# Fitting a helical minibinder to a nuclear transport factor 2 family protein

A binder that lies across a beta sheet has to cover nonpolar side chains without stranding the polar groups among them. This site, on a nuclear transport factor 2 family protein from Actinomycetes, mixes aromatic, aliphatic and charged residues along its strands and neighboring loops. Every edit therefore raises questions of size, shape and polarity together.

Target sequence: MASTDGGHRHEHAAGSGAPLPAHATPFDNHSVEHGPESVVRSYYELVDANRVEDMLALFDDQAIYRRPGYEPLNGKSMLRSFYNGVRVIEHGSHQITCVIKQDRSAAVVGCFEGKLKSGSQVNVRFSDFFSLNEQGLITERDTFFFTPSI

Starting binder, 74 residues: SRPPLTPEEDRRMKEELKRELRSLIREAEAKARRTGDKEFSEQADAIRTFVANADAITVDTIERNIRFVKKVLQ

Structure prediction before any mutation:
Amino acid sequence: MASTDGGHRHEHAAGSGAPLPAHATPFDNHSVEHGPESVVRSYYELVDANRVEDMLALFDDQAIYRRPGYEPLNGKSMLRSFYNGVRVIEHGSHQITCVIKQDRSAAVVGCFEGKLKSGSQVNVRFSDFFSLNEQGLITERDTFFFTPSI
Amino acid sequence: SRPPLTPEEDRRMKEELKRELRSLIREAEAKARRTGDKEFSEQADAIRTFVANADAITVDTIERNIRFVKKVLQ
Repeated sequence: MASTDGGHRHEHAAGSGAPLPAHATPFDNHSVEHGPESVVRSYYELVDANRVEDMLALFDDQAIYRRPGYEPLNGKSMLRSFYNGVRVIEHGSHQITCVIKQDRSAAVVGCFEGKLKSGSQVNVRFSDFFSLNEQGLITERDTFFFTPSI
Repeated sequence: SRPPLTPEEDRRMKEELKRELRSLIREAEAKARRTGDKEFSEQADAIRTFVANADAITVDTIERNIRFVKKVLQ
């Protein structure tokens, strides 16, 4: 958990995957009309909560993730392997400052604060570019950092 | 897409793309000043990350994202 493990936070800000409130309507976002912004914000919430399978459900089976320092991650199988083990981040929180939408694409600017599996602290400014298909699933994610890749 | 670039062609094309990206940064900042809309200042920041990472990503990826930015700035 980003806020409860080595990256101690003042409280459970990232939500440790804690149970939903009992009174909450379990409305699945898949059935709500969403533009790219809602999907993209859900991506960051789920990855920060370490809810890997729920996060992967936002992606098309053939989605491609590109970031500096790695060959492209092609398909949901490679994404699952990455988020479960290859990714150097142990915990983190994305602070989104802007989401810019165009058609079925979205650009994100933000900061990432986190802890690497090595124990080192990270604070990095980033941008992400997302493309979605007609079903609202992420087909491409391109990540950029102001500093060299982490 | 295009045939593989030689290392020299790749470097030359990236230099041209960085120049274009810097021009787009200035355009976004000018629009922010003109409109008072800070979203365009944040767009300029997004483009800065393209410049910072250009050597680590493909020319095709940079070009696709430039098209996105140009549509947003229209």

The binder meets the site with its second and third helices and the loop between them. All structures and binding outcomes here are computed predictions, and none has been measured. Each round edits the running best, initially the starting binder, and is judged against it.

## Round 1: Ala52 to Gly and Arg64 to Trp

Binder Ala52, in helix 2, only grazes target Phe145. Binder Arg64, in helix 3, forms salt bridges with target Glu140 and Asp142, close to the like charge of target Arg66.

All told, the variant is predicted to bind far more weakly and is set aside. It has no reliable bound structure. Tryptophan cannot keep the salt bridges, and glycine may loosen the helix, so either edit could be responsible.

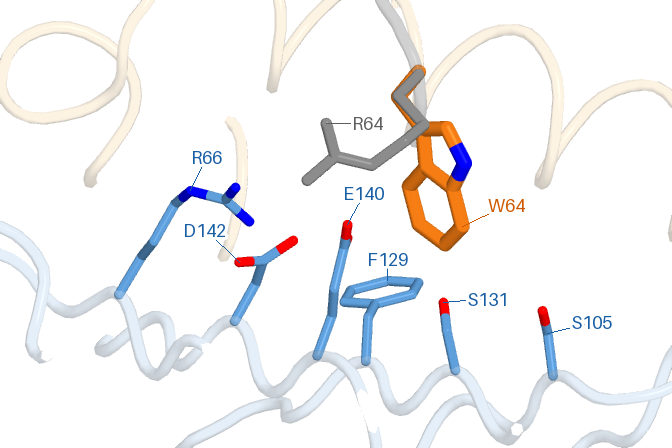
Arg64 to Trp, overlaid on the earlier pose, with the old side chain gray, the new one orange and target residues, including Arg66, Glu140 and Asp142, blue. These views use one predicted model apiece and draw its polar contacts as dashes; some don't hold up in repeat predictions, and the text doesn't count them.

## Round 2: Glu42 to Lys

Binder Glu42, in helix 2, rests against target Cys98.

Once lysine is introduced, the predicted interaction weakens sharply, and the edit is dropped. No dependable placement emerges, but the new positive charge may be repelled by nearby target Arg125.

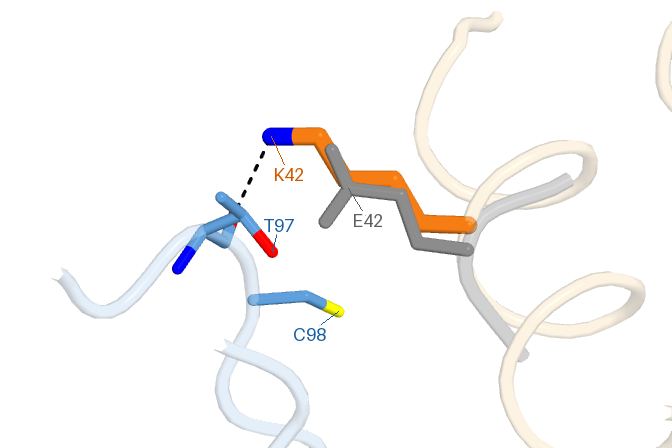
Glu42 to Lys, beside target Thr97 and Cys98.

## Round 3: Arg64 to Asp

This edit reverses the charge of the binder arginine that pairs with target Glu140 and Asp142.

Carrying aspartate, the binder is severely impaired in predicted binding, so arginine stays. The complex cannot be modelled with confidence. Putting a carboxylate opposite acidic side chains probably turns attraction into repulsion.

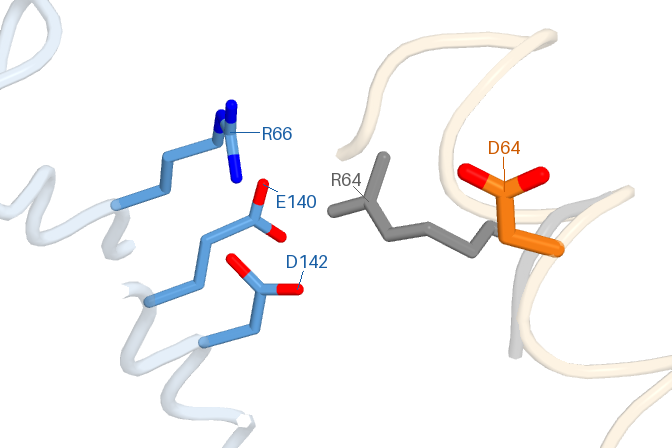
Arg64 to Asp, overlaid on the earlier pose, with target Arg66, Glu140 and Asp142.

## Round 4: Glu42 to Ser and Phe68 to Gln

Binder Glu42 touches target Cys98, while binder Phe68, in helix 3, lies across target Gln102, Ser105, Ala106, Ala107 and Phe129.

Note that this variant is expected to bind far less tightly than the running best. Its placement is uncertain, and neither edit is kept. Losing the ring's broad nonpolar contact is a plausible cause, though the serine may contribute.

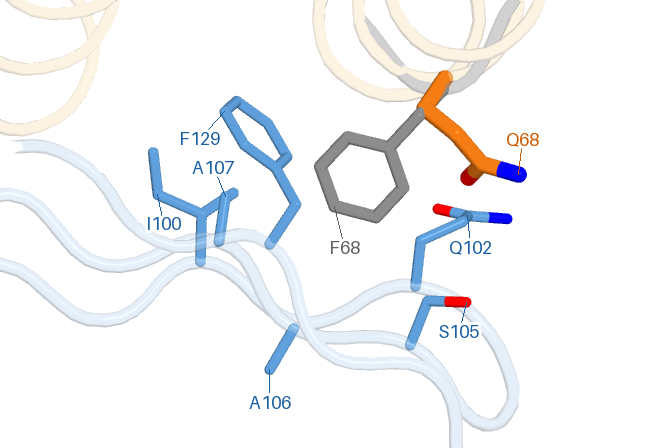
Phe68 to Gln, overlaid on the earlier pose, with target Gln102, Ala107 and Phe129.

## Round 5: Asn53 to Tyr

Binder Asn53, in helix 2, sits against target Pro68 and Phe144 and hydrogen bonds to the backbone of target Phe145.

The takeaway for tyrosine is that predicted binding deteriorates greatly, so asparagine remains. No convincing complex results. A backbone hydrogen bond demands precise reach, and the much longer tyrosine probably forfeits it while crowding its neighbors.

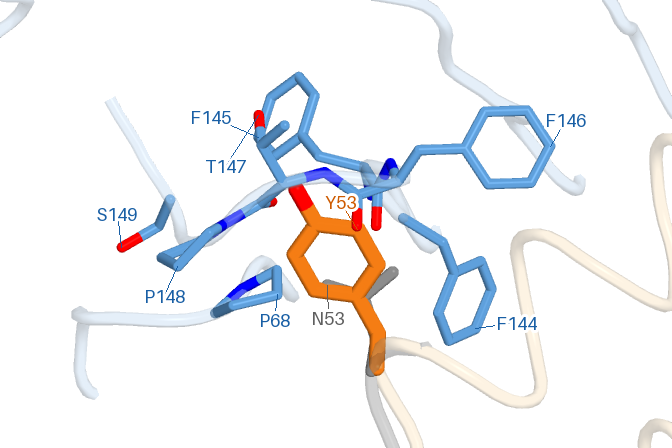
Asn53 to Tyr, overlaid on the earlier pose, with target Pro68, Phe144 and Phe145.

## Round 6: Phe68 to Trp

The binder ring that spans target Gln102, Ser105 to Ala107, and Phe129 is exchanged for a larger one.

Tryptophan, when placed in the running best, shifts predicted binding very unfavorably and is discarded. The bound arrangement is unresolved. Aromatic character alone seems insufficient, perhaps because the indole is too broad for this patch.

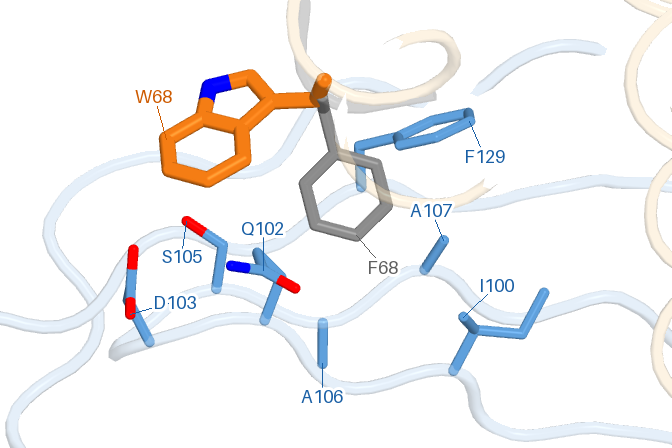
Phe68 to Trp, overlaid on the earlier pose, with target Gln102, Ala107 and Phe129.

## Round 7: Phe50 to Leu

Binder Phe50, in helix 2, meets the rings of target Phe129 and Phe144.

All told, the leucine variant is predicted to bind far more strongly and becomes the running best. Leucine keeps both partners. Elsewhere, binder Asp45 reaches target Phe146, binder Phe68 reaches target Ile100, and binder Ala56 gains a backbone-to-backbone hydrogen bond with target Gly69. The smaller side chain may let the whole binder settle closer.

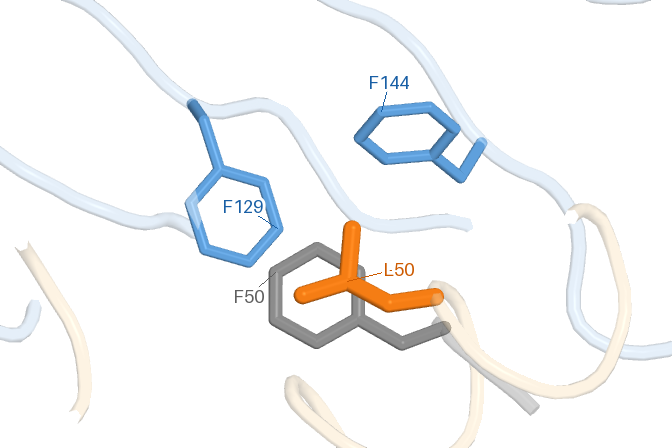
Phe50 to Leu, against target Phe129 and Phe144.

## Round 8: Thr49 to Tyr and Arg64 to His

Binder Thr49, in helix 2, hydrogen bonds to target Ser127 and touches target Phe146. Binder Arg64 pairs with target Glu140 and Asp142.

Once both edits are introduced, the computed interaction weakens drastically, and neither is retained. There is no trustworthy pose to inspect. Tyrosine may be too bulky, and the shorter, mostly neutral histidine may lose the salt bridges, but their effects cannot be separated.

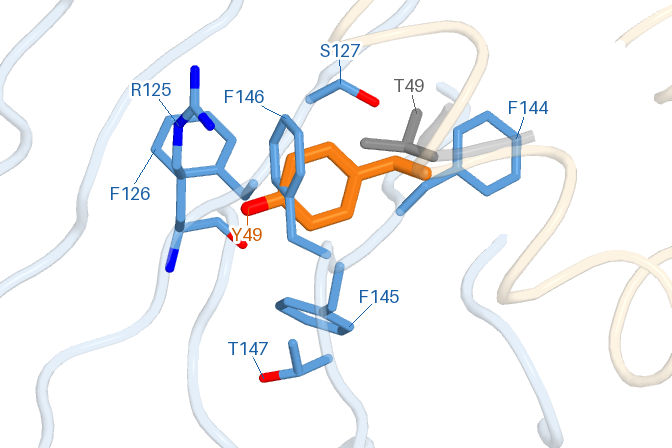
Thr49 to Tyr, overlaid on the earlier pose, with target Ser127, Phe144 and Phe146.

## Round 9: Gln43 to Leu

Binder Gln43, in helix 2, leans on target Ile100.

Carrying leucine, the binder improves in predicted binding and becomes the running best. The contact persists, while binder Glu39 now also meets target Ile100 and binder Ala46 meets target Phe129. A hydrocarbon likely suits isoleucine better than an amide, which gives up water without gaining a polar partner.

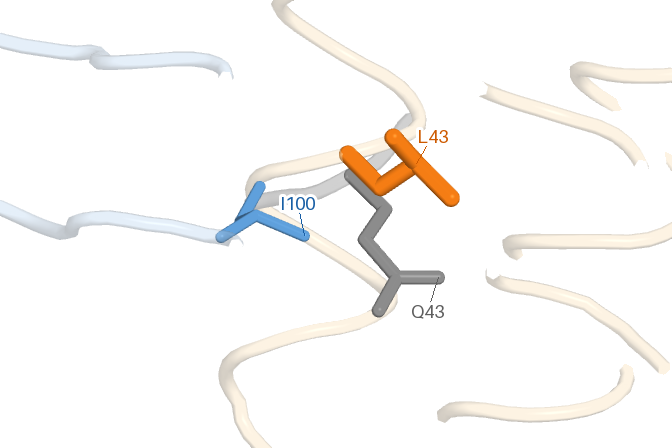
Gln43 to Leu, beside target Ile100.

## Round 10: Glu42 to Gly and Ile57 to Val

Binder Glu42 now touches target Thr97 and Cys98 and forms a salt bridge with target Arg125. Binder Ile57, in the loop, contacts target Phe144.

Note that this variant is predicted to bind more tightly, so both edits are carried forward. Glycine only brushes target Cys98, Ile100 and Val109, while valine touches target Pro68 as well as Phe144. Binder Asp45, Thr49 and Ala52 gain target Val109, Phe145 and Pro148, respectively. Reduced bulk may allow a fit that outweighs the lost salt bridge, though neither edit can be credited alone.

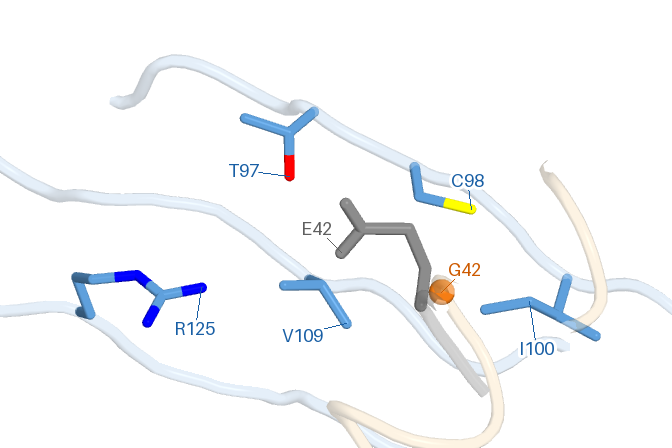
Glu42 to Gly, with target Cys98, Ile100, Val109 and Arg125.

## Round 11: Leu50 to Phe and Phe68 to Trp

Binder Leu50 contacts target Phe129 and Phe144. Binder Phe68 covers target Ile100, Gln102, Ser105 to Ala107, and Phe129.

The takeaway for this pair is that predicted binding deteriorates steeply, and the running best stands. Both larger rings keep those partners, but binder Ala52 loses target Pro148, and binder Ala56 loses target Pro68 and Gly69. The added bulk probably props the binder away, consistent with rounds 6 and 7.

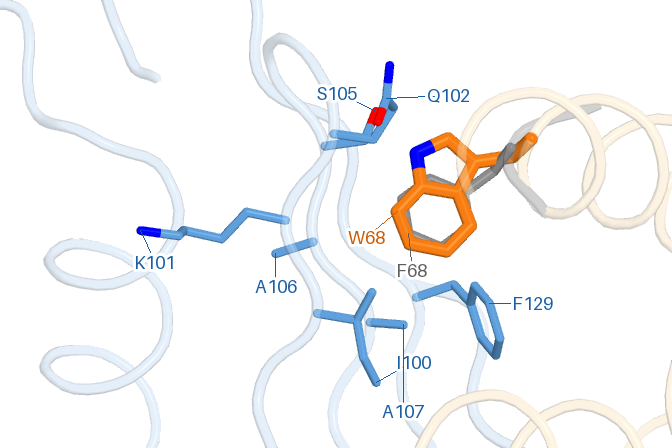
Phe68 to Trp, with target Ile100, Gln102, Ala107 and Phe129.

## Round 12: Thr49 to Ile

Binder Thr49 hydrogen bonds to target Ser127 and nestles against target Phe144, Phe145 and Phe146.

Isoleucine, when placed in the running best, shifts predicted binding unfavorably and is not kept. It retains those neighbors and adds target Arg125 and Phe126, but the hydrogen bond disappears, and binder Asp45, Ala46 and Ala52 lose contacts. Extra nonpolar surface apparently fails to repay the missing hydroxyl and disturbed fit.

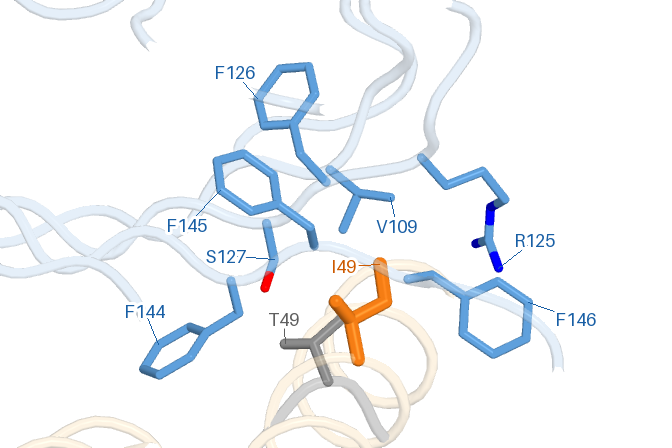
Thr49 to Ile, with target Arg125, Ser127 and Phe144 to Phe146.

## Round 13: Leu50 to Val and Ala56 to Ser

Binder Leu50 lies against target Phe129 and Phe144. Binder Ala56, ending helix 2, touches target Pro68 and hydrogen bonds to target Gly69.

All told, the variant is predicted to bind about as strongly, and the running best is unchanged. Both new residues preserve these contacts. Valine presumably supplies enough nonpolar surface, and a bond between backbones does not require alanine's side chain.

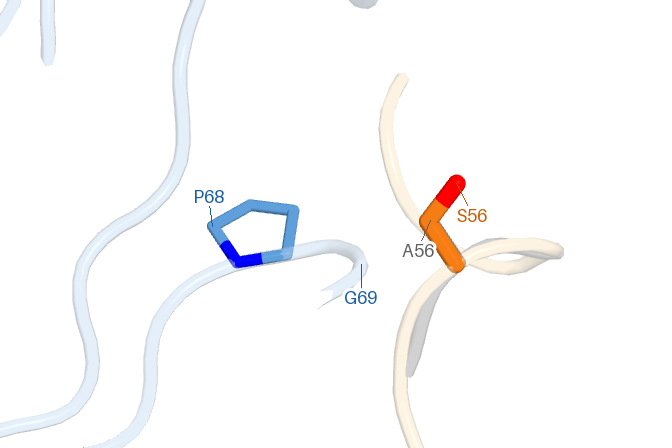
Ala56 to Ser, beside target Pro68 and Gly69.

## Round 14: Ala46 to Ser

Binder Ala46, in helix 2, touches target Phe129.

Once serine is introduced, the predicted interaction persists essentially unaltered, so alanine stays. Serine keeps that contact and hydrogen bonds to target Ser127, while binder Thr49 loses its bond to the same residue. Trading one bond for another plausibly yields no net gain.

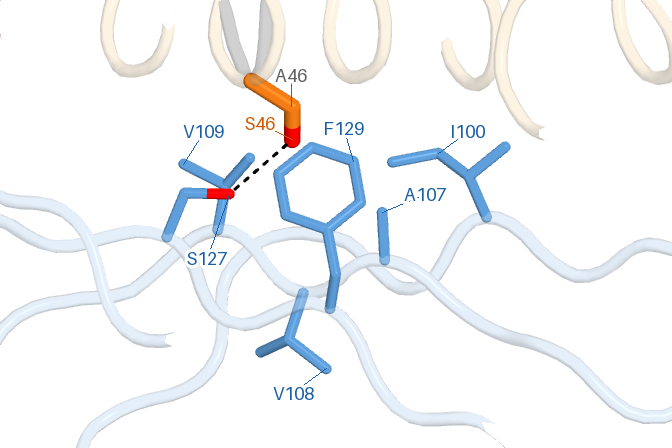
Ala46 to Ser, with target Ser127 and Phe129.

## Round 15: Ala52 to Leu and Val57 to Ile

Binder Ala52 meets target Pro148, and binder Val57 meets target Pro68 and Phe144.

Carrying both edits, the binder is about unchanged in predicted binding, and neither is adopted. Leucine adds target Phe146, while isoleucine keeps valine's partners. These positions seem to have room for more hydrocarbon, although opposing effects could cancel.

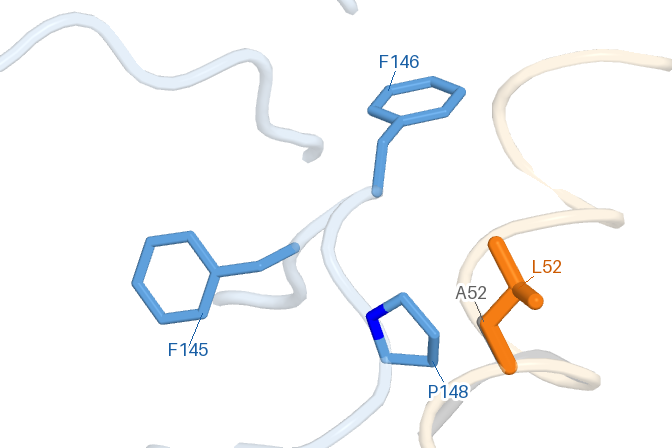
Ala52 to Leu, with target Phe145, Phe146 and Pro148.

## Round 16: Leu50 to Pro

Binder Leu50 reaches target Phe129 and Phe144 from within helix 2.

Note that the proline variant is expected to bind far less tightly, so leucine remains. Proline still touches both rings, but binder Leu43, Asp45 and Ala46 lose contacts, even as helix 3 gains some. Lacking a backbone amide hydrogen, proline probably distorts helix 2.

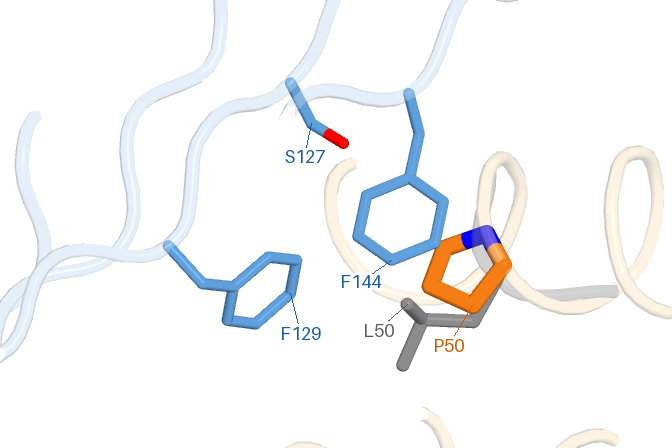
Leu50 to Pro, with target Ser127, Phe129 and Phe144.

## Round 17: Ala46 to Phe and Val57 to Ile

Binder Ala46 rests on target Phe129, and binder Val57 on target Pro68 and Phe144.

The takeaway here is that predicted binding holds roughly steady, and the running best stands. Isoleucine keeps the same partners, and the new ring adds target Ala107, Ser127 and Phe144. However, binder Leu43, Thr49 and Leu50 lose contacts, suggesting that packing is merely redistributed.

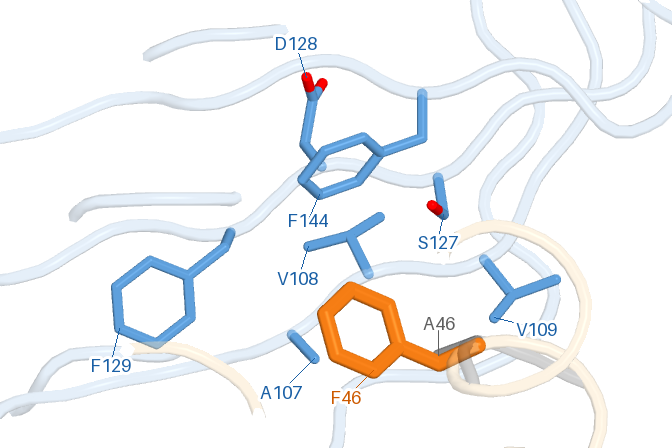
Ala46 to Phe, with target Ala107, Ser127, Phe129 and Phe144.

## Round 18: Glu39 to Lys

Binder Glu39, in helix 2, lies against target Ile100.

Lysine, when placed in the running best, leaves predicted binding about where it was and is not retained. It only skims target Cys98 and Ile100, and binder Leu43 loses its contact with the latter. Charge probably matters little at this position, which has no salt bridge to lose.

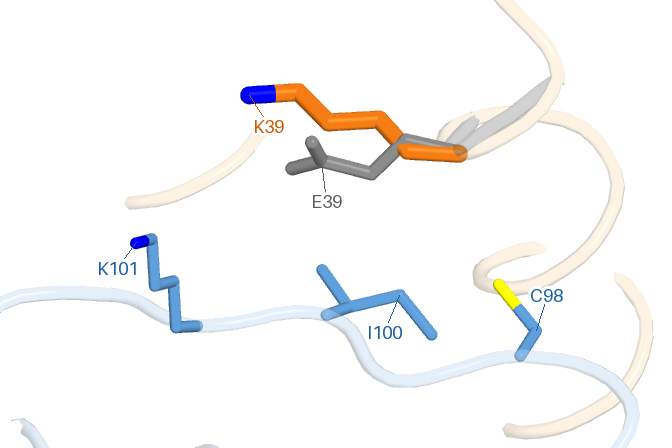
Glu39 to Lys, with target Cys98, Ile100 and Lys101.

## Round 19: Asp45 to Phe

Binder Asp45, in helix 2, contacts target Val109 and Phe146.

All told, the phenylalanine variant is predicted to bind much as before, so aspartate stays. The ring keeps both partners and adds target Arg125, while binder Leu43 and Ala52 lose target Ile100 and Pro148, respectively. The gain and losses may offset each other.

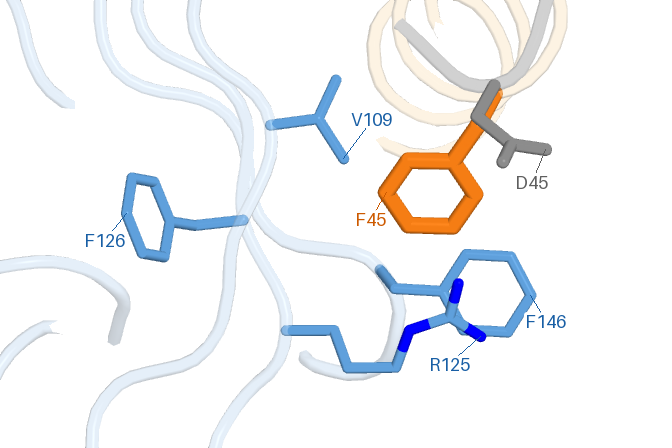
Asp45 to Phe, with target Val109, Arg125 and Phe146.

## The design with Glu42 to Gly, Gln43 to Leu, Phe50 to Leu and Ile57 to Val

The overall best is the round 10 design. Its interface is modelled with confidence, and it is predicted to bind far more strongly than the starting binder.

Final sequence: SRPPLTPEEDRRMKEELKRELRSLIREAEAKARRTGDKEFSGLADAIRTLVANADAVTVDTIERNIRFVKKVLQ

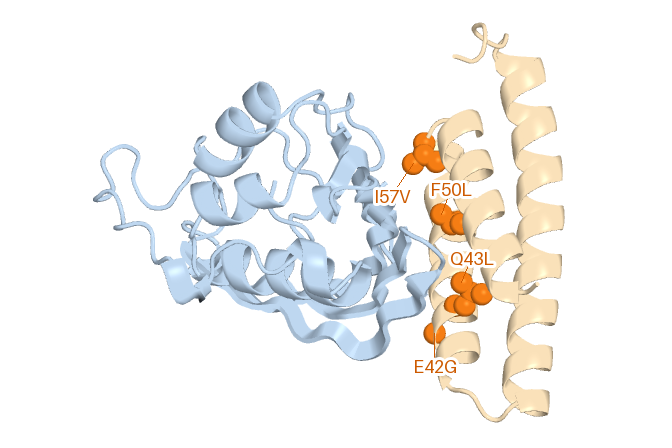
The final complex, with the target pale blue, the binder pale orange and side chains that differ from the start as orange spheres.

## What this target wants from a binder

The predictions favor nonpolar side chains of measured size. Against target Phe129 and Phe144, binder position 50 prefers leucine to phenylalanine, and valine appears tolerated. Binder Leu43 suits target Ile100, and binder Phe68 suits the patch around target Ala107. Binder Gly42 and Val57 are favored as a pair.

They also favor keeping the polar partnerships: binder Thr49 with target Ser127, binder Asn53 with the backbone of target Phe145, and binder Arg64 with the acidic patch at target Glu140. Binder positions 39, 45, 46, 52 and 56 accept some substitutions without predicted benefit.

On this evidence, the binder should avoid lysine at 42, isoleucine at 49, phenylalanine or proline at 50, tyrosine at 53, aspartate at 64 and tryptophan at 68. A larger side chain often gains contacts locally while others vanish elsewhere, so the predictions favor residues that let both helices and their connecting loop sit on the target together.